# Side-chain replacements in a minibinder against an archaeal NFACT domain

The target, an NFACT RNA-binding domain-containing protein from Archaea: MANFRKFTTSSGKIVLGGKSAENNEKLIKQVNPEETVLHTKAPGSPFANLKGKATKKDIKEAAVFCARYSQDWRDNKKDMIVHYFKGKDIYKNKLMPTGTFGVRKFKEITVKKEDIEKFQGEQK

The starting binder, 65 residues long: MKREERLKRILKEKYNAMFERDGNKATVYVSLSRDVSREEIVREVRRILGDKDLEVELGKYLESF

Computed backbone of the complex, before any changes:
């Protein structure tokens, strides 16, 4: 069974995150077309799915979460660019290996190192 | 075809890109982690295949873990 990383934004929205290439496949299958999905610009990122309606503040928080569990953060500990897009803009064809997806259009947000460092997975 | 096979290899090695063709339309999928212009990709594809009029479309993809 898929077991996603889970984070709750300050507004109470759930963000799910993939743990591996295969887990990302399962995560993308459950994304609704109008929901926000995030991935770092650098390779080796969870796909993150912000459930429900997204505010700009929720997207920023989800982007920090996405960056925090990425390989680029693990290796570099620097400010990071995170892409975000709608579920309906994701596609997959036969050329794309497990965990790799095409994106028709996207926006980006820069996540500051300081915000990633402050991110605490502890929820209680 | 030799040209198309060579193109696929060059695109993979130089840009980590994937290639497919359907008739007079070619689609190149490039990683969003790379800053490669559409114009550069189109020019390279047309040059290697020797077809200045080939319709070339650019797709974008995100790389897994």
């Amino acid at each position: 069974m898929a077991n996603f990383r889970k984070f709750t934004t300050s507004s109470g929205k759930i963000v799910l995150g993939g743990k591996s290439a295969e887990n990302n496949e399962k995560l993308i299958k459950q994304v609704n077309p109008e929901e926000t999905v995030l991935h770092t610009k650098a390779p080796g990122s969870p796909f993150a799915n912000l459930k429900g309606k997204a505010t700009k503040k929720d997207i920023k928080e989800a982007a920090v979460f996405c960056a925090r569990y990425s390989q680029d953060w693990r290796d570099n500990k620097k400010d990071m660019i995170v892409h975000y897009f709608k579920g309906k803009d994701i596609y997959k064809n036969k050329l794309m290996p497990t965990g790799t997806f095409g994106v028709r259009k996207f926006k980006e947000i820069t996540v500051k190192k300081e915000d990633i460092e402050k991110f605490q997975g502890e929820q209680k | 075809m030799k040209r198309e096979e060579r193109l696929k290899r060059i695109l993979k090695e130089k840009y980590n890109a994937m290639f497919e063709r359907d008739g007079n339309k070619a689609t190149v999928y490039v990683s969003l982690s790379r800053d490669v212009s559409r114009e550069e990709i189109v020019r390279e594809v047309r040059r290697i295949l020797g077809d200045k009029d080939l319709e070339v479309e650019l797709g974008k993809y995100l790389e897994s873990f």

The target site includes strand residues H39 and T100 to V103, with loops around S20, G44 and L95. The binder's third strand, including positions 60 to 63, pairs with target F101 and V103. Its tail, S64 and F65, lies by the target's G44 loop, while binder M18, E20 and Y29 gather around target L95.

All structures and binding effects here are model predictions, and experiments might show something different. Each variant is built on, and compared with, the best design so far, called the current lead.

## D35A/L62R

The predicted interface of D35A/L62R is worse than that of the starting design. Binder A35 cannot keep the salt bridge to target K41. Binder R62 retains leucine's packing on target H39, F47, F85 and V103 and adds hydrogen bonds to H39 and the K41 backbone. The lost ion pair or a charge in a largely nonpolar pocket could explain the decline.

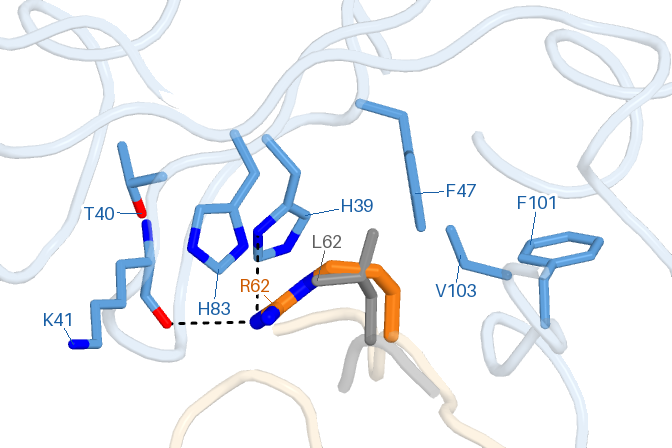
L62R near target H39, K41, F47 and V103, with the old side chain gray, the new one orange and target residues blue. Here and below, any dashes link polar atoms that lie close in one sampled model; the text counts only contacts that most of the models share.

## S33F/F65A

With S33F/F65A, predicted binding moves sharply downward. No reliable bound structure emerges, so only the old contacts can guide us. Binder F65 lies against target K19, S20 and G44 to P46, a surface that a methyl group probably cannot cover. Phenylalanine at binder position 33 may also crowd target P43.

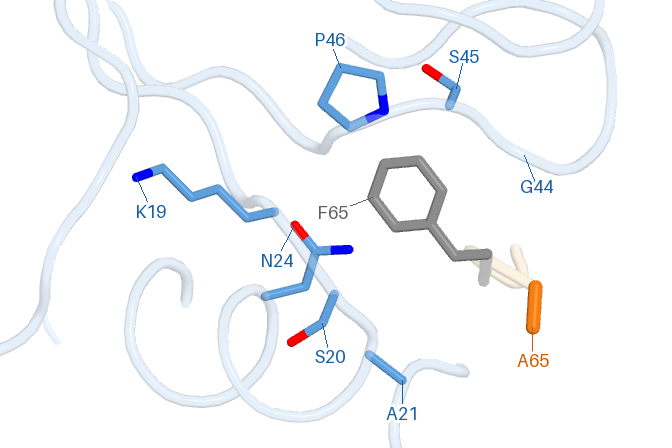
F65A near target K19, S20, G44 and P46.

## E20D/Y61R/E63R/F65W

My expectation is that E20D/Y61R/E63R/F65W greatly weakens binding. The binder's placement becomes uncertain. The replaced residues pack on target L95, T100, P43 and the G44 loop, so the damage could arise anywhere along the interface.

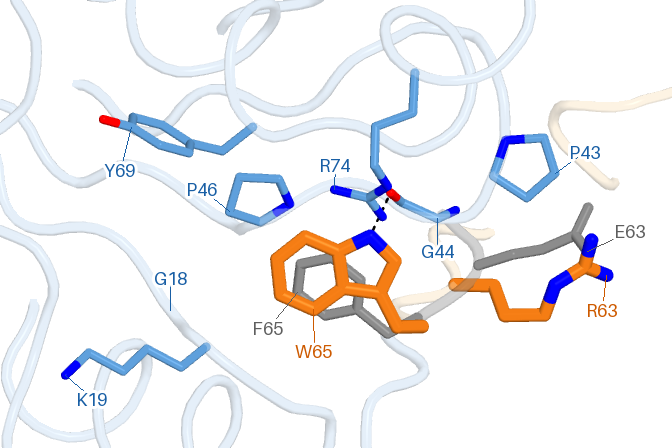
F65W and E63R near target K19, P43, P46 and Y69.

## F19H/E20F/Y29F

F19H/E20F/Y29F is likely to be highly detrimental to binding, and its complex cannot be modelled with confidence. Binder Y29 packs on target Y91, L95 and M96 and hydrogen-bonds to N93. Phenylalanine lacks the hydroxyl, a plausible cost, though both other replacements also border target L95.

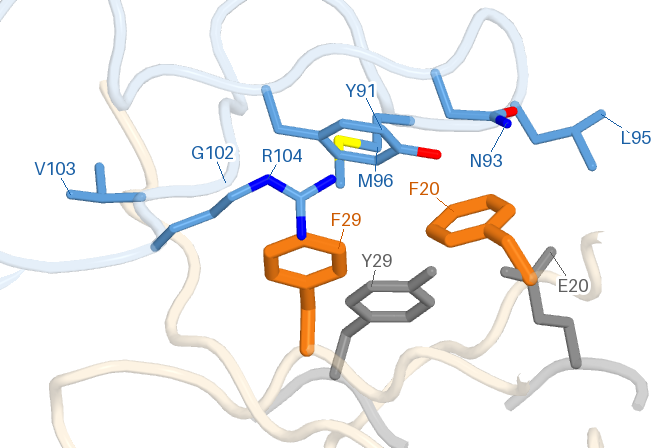
Y29F and E20F near target Y91, N93, L95 and M96.

## L62A/S64A

Following L62A/S64A, the complex is predicted to be more stable. Binder A62 gives up target F85 and V103 but still touches H39 and F47 and pairs with F101. Binder A64 now packs on target N24 and F47, and its backbone bond switches from G44 to G99. Binder F65 gains a backbone bond to target S45. Smaller side chains may let the strand and tail settle more closely. This pair becomes the current lead.

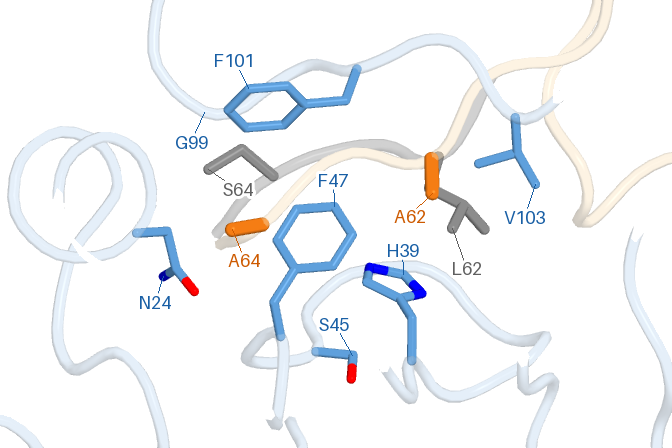
L62A and S64A near target N24, H39, F47 and G99.

## L32M/K60Y/A62I

The interface of L32M/K60Y/A62I is likely much worse than the current lead's. Binder M32 keeps its target partners, Y60 adds a backbone hydrogen bond to target Y91, and I62 reaches target F85 and V103. These contacts do not explain the drop: touching more of a target need not mean fitting it better.

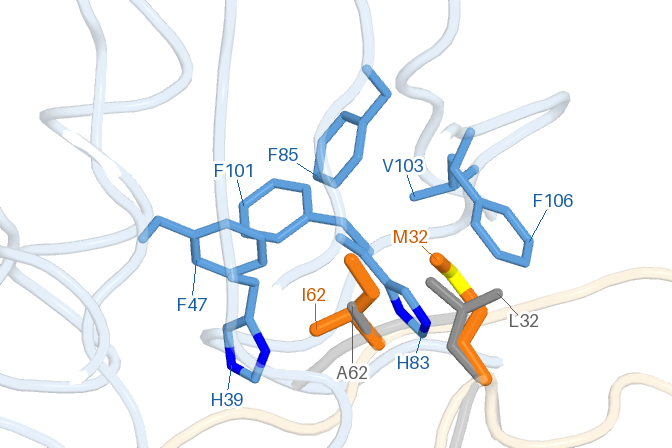
A62I and L32M near target H39, F47, F85 and F106.

## E20Q/S33T/D35T/A64V

For E20Q/S33T/D35T/A64V, the predicted direction of binding is steeply downward, with no dependable docking. Threonine at binder position 35 cannot form the salt bridge to target K41, and branched valine may not fit where binder A64 meets target N24 and F47.

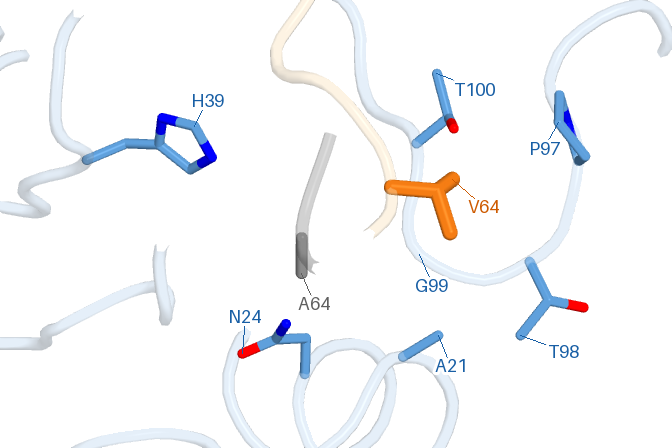
A64V near target A21, N24 and G99.

## E20A/Y29N/S33A/A64M

I expect E20A/Y29N/S33A/A64M to weaken binding greatly. The bound arrangement is unresolved. Binder positions 20 and 29 both shrink, presumably uncovering target L95, while a long methionine replaces the compact binder A64.

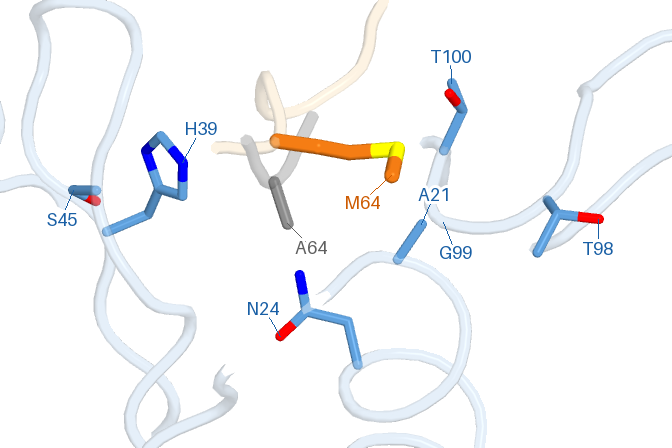
A64M near target A21, N24 and G99.

## E63N/A64Q

Relative to the current lead, E63N/A64Q is likely detrimental to binding. Binder N63 keeps glutamate's contacts. Binder Q64 hydrogen-bonds to target N24 but leaves F47, and binder F65 loses target K19 and S45. The longer side chain may win its polar contact by displacing the tail.

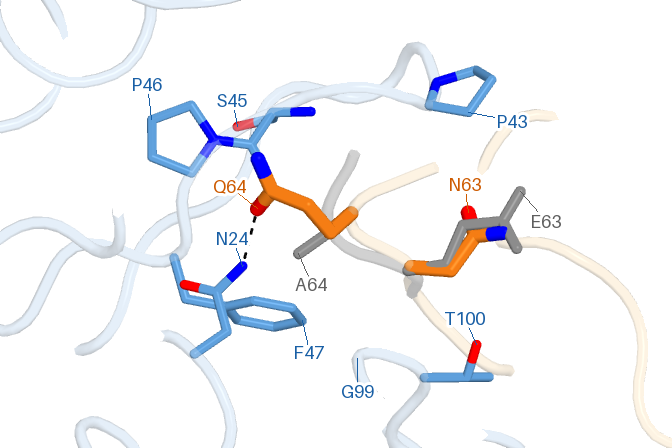
A64Q and E63N near target N24, S45, F47 and T100.

## L32P/S33N/A64F

After L32P/S33N/A64F, the predicted complex is far less stable and has no trustworthy geometry. Proline restricts the binder loop where L32 packs on target H83, V103 and F106, and an aromatic ring may be too large for binder position 64.

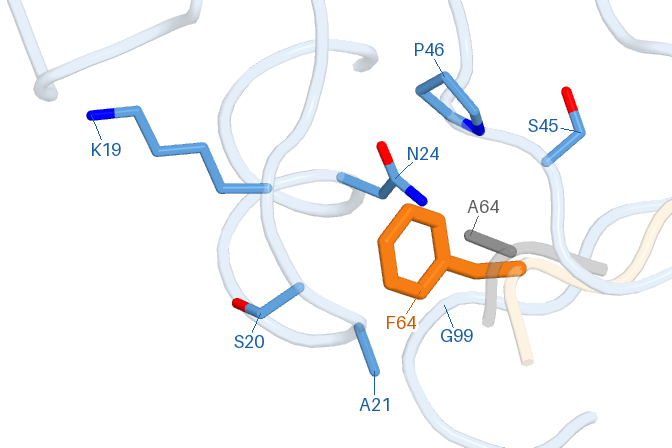
A64F near target S20, N24 and G99.

## M18Y/F19V/E20A/Y29K

The predicted interface of M18Y/F19V/E20A/Y29K is far poorer than the current lead's. The binder finds no convincing position. Every replaced residue borders target L95, and trading the ring of binder Y29 for a flexible, charged lysine probably suits this hydrophobic patch badly.

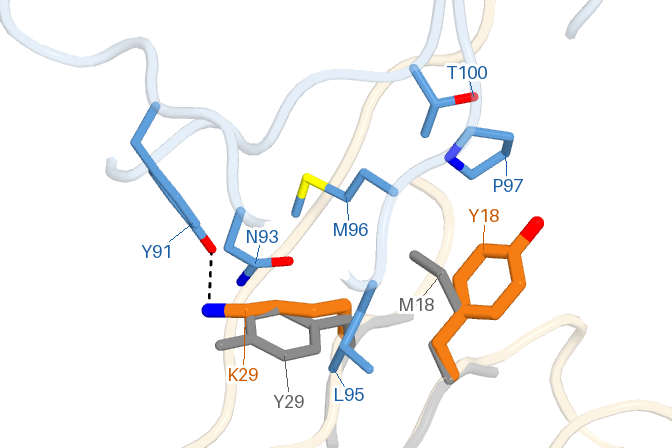
Y29K and M18Y near target Y91, L95 and M96.

## E63L/A64I/F65Y

E63L/A64I/F65Y sends predicted binding sharply downward and leaves the docking in doubt. Isoleucine brings branched bulk to binder position 64, and tyrosine adds a hydroxyl to the ring lying on the target's G44 loop. Either might unseat the tail, and E63L cannot be excluded.

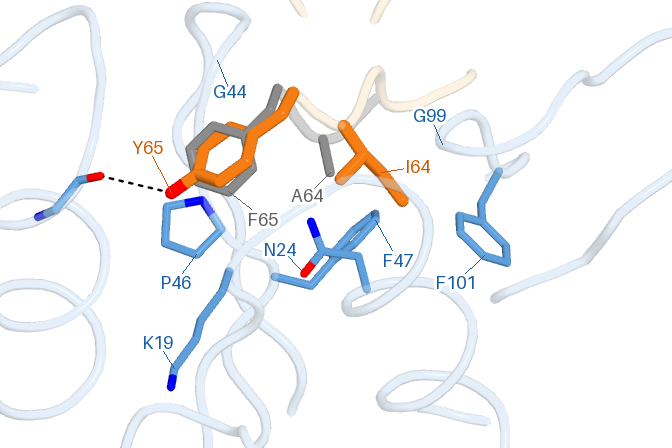
A64I and F65Y near target N24, P46, F47 and Y69.

## E57V/K60P/A62L/A64S

My prediction is that E57V/K60P/A62L/A64S strongly weakens binding. Restoring binder L62 and S64 recovers contact with target F85 and G44, but binder position 64 leaves target F47 and binder F65 loses its backbone bond to target S45. This fits the case for the alanines. However, binder P60 may strain the strand despite still bonding to target V103, and binder V57, which makes no stable target contact, could affect the fold.

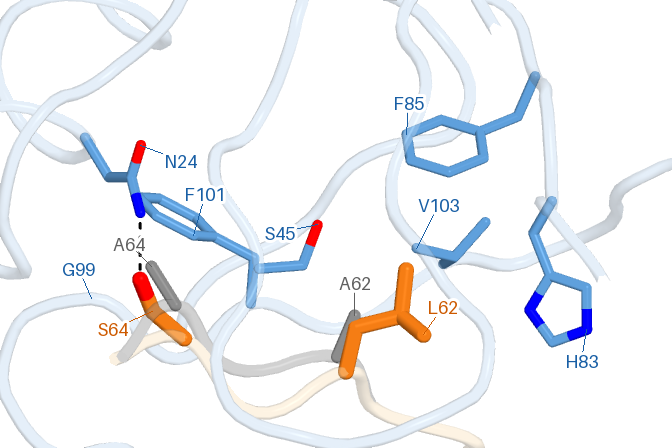
A62L and A64S near target N24, S45, F85 and V103.

## E20L/S33G/A64P

E20L/S33G/A64P is likely very unfavorable for binding. Binder L20 adds packing on target N93, and binder G33 bonds to the backbone of target K41. Yet binder M18 and Y29 both lose target L95, and Y29 loses its hydrogen bond to target N93. Binder P64, with no amide hydrogen to donate, no longer bonds to target G99. These losses apparently outweigh the gains.

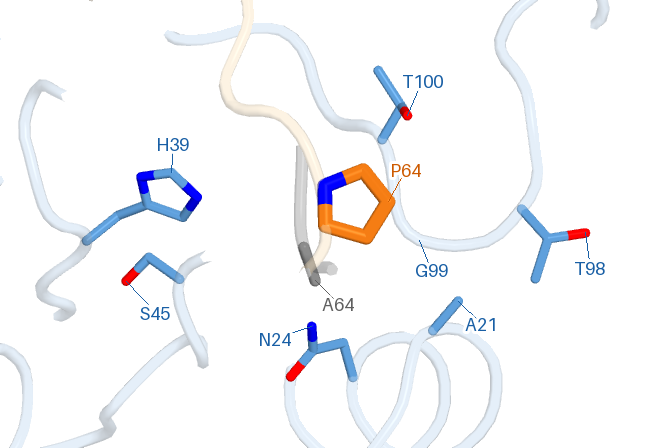
A64P near target A21, N24 and G99.

## E20L/G59V/K60E

Following E20L/G59V/K60E, the complex is expected to be much less stable, and no credible binding mode appears. Binder G59 only grazes target Y91, but valine there could disturb the neighboring backbone pairing with target V103. The charge reversal at binder position 60 and E20L are also suspects.

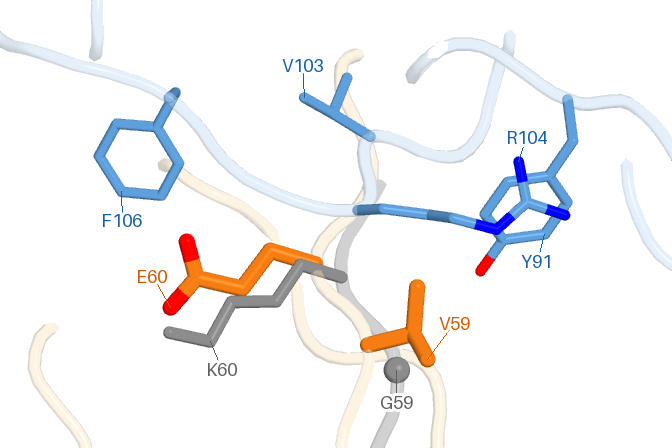
K60E and G59V near target Y91, V103 and F106.

## Y29I/D35Q

The interface of Y29I/D35Q is likely worse than the current lead's. Binder I29 keeps target L95 and M96 but loses Y91 and the hydrogen bond to N93. Neutral Q35 on the binder merely brushes target K41, and binder F65 loses its bond to target S45. Hydrophobic packing alone may not replace those polar links.

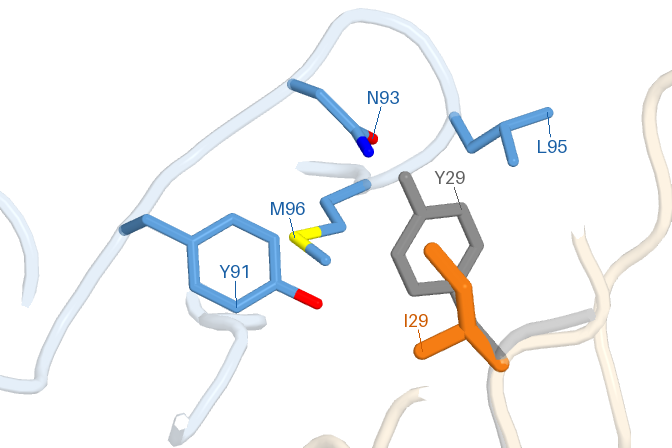
Y29I near target Y91, N93, L95 and M96.

## E20K/D51N/E63K

With E20K/D51N/E63K, predicted binding moves upward. Binder K20 still packs on target L95, and binder K63 keeps its backbone bond to target H39 while leaving T100. Binder position 51 has no lasting target contact before or after. The binder becomes more positive, but the contacts do not account for the gain. This variant is now the current lead.

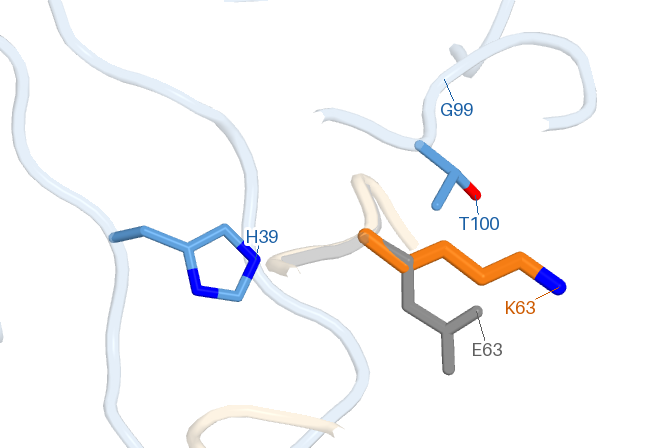
E63K near target H39, G99 and T100.

## F19I/Y61L

I expect F19I/Y61L to weaken binding substantially. Binder position 19 remains at the fringe of target L95, while binder L61 keeps target T100 and adds M96. Elsewhere, binder L32 gains target H83, binder M18 loses target M96, and binder S33 loses target P43. These shifts hardly explain so large a fall; the two aromatic rings may support the binder's own sheet.

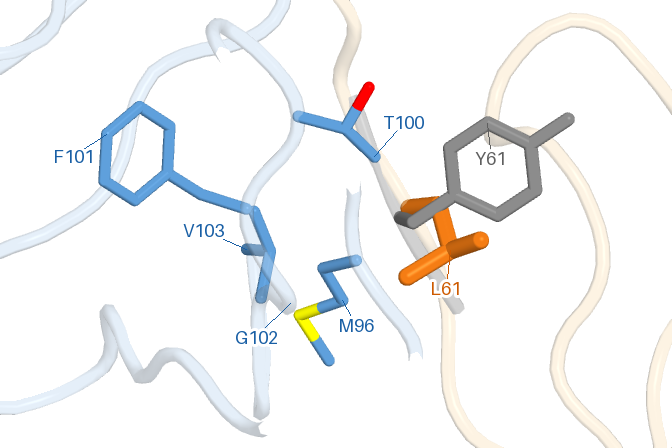
Y61L near target M96, T100 and F101.

## K2T/A26V/S37D/K60L

K2T/A26V/S37D/K60L is likely beneficial for binding. Binder L60 keeps the backbone bond to target V103 and adds packing on F106, a natural partner for leucine. Binder S33 gains a hydrogen bond to the backbone of target K41. The other replacements make no persistent target contact but could act through the fold, so K60L cannot take sole credit. All four are carried forward.

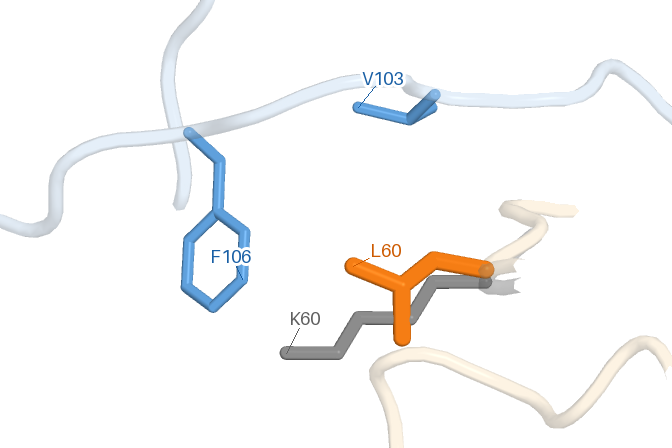
K60L near target V103 and F106.

## The resulting design

The best design overall combines L62A/S64A, E20K/D51N/E63K and K2T/A26V/S37D/K60L: MTREERLKRILKEKYNAMFKRDGNKVTVYVSLSRDVDREEIVREVRRILGNKDLEVELGLYAKAF

Its interface is modelled with confidence, and its predicted binding is far better than that of the starting design.

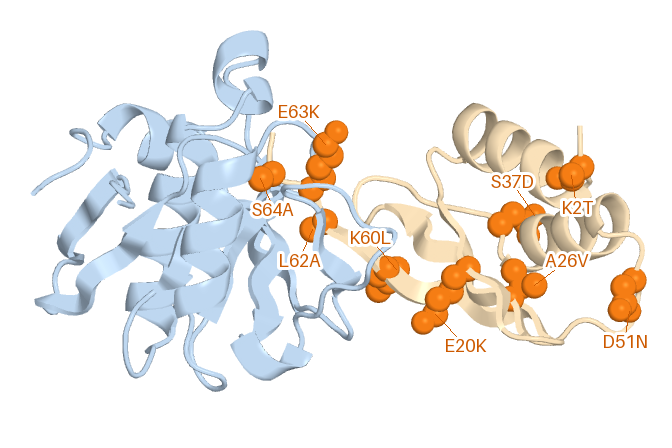
The final complex, with the target pale blue, the binder pale orange and side chains that differ from the start as orange spheres.

## What this target wants from a binder

Every variant changes several residues, so these preferences are inferences. The predictions favor a binder strand whose backbone bonds to target V103, F101 and H39, continuing into a tail that bonds to G99 and S45. Along this stretch of the binder, they favor leucine at 60 against target F106, tyrosine at 61 against target T100, alanines at 62 and 64 beside target F47, and phenylalanine at 65 on the target's G44 loop.

Around target L95, they favor binder M18 and Y29, the latter offering both a ring for packing and a hydroxyl for target N93. Binder L32 supplies nonpolar contact with target V103 and F106, and the small, polar binder S33 meets target K41 and P43. Lysines suit binder positions 20 and 63, at least together with D51N. Binder D35 is retained, although its salt bridge is not among the final contacts.

The predictions argue against side chains larger than alanine at binder positions 62 and 64, prolines in the contacting segments, and loss of the aromatic residues F19, Y29, Y61 and F65 from the binder. On this target, they favor close backbone pairing over extra side-chain bulk.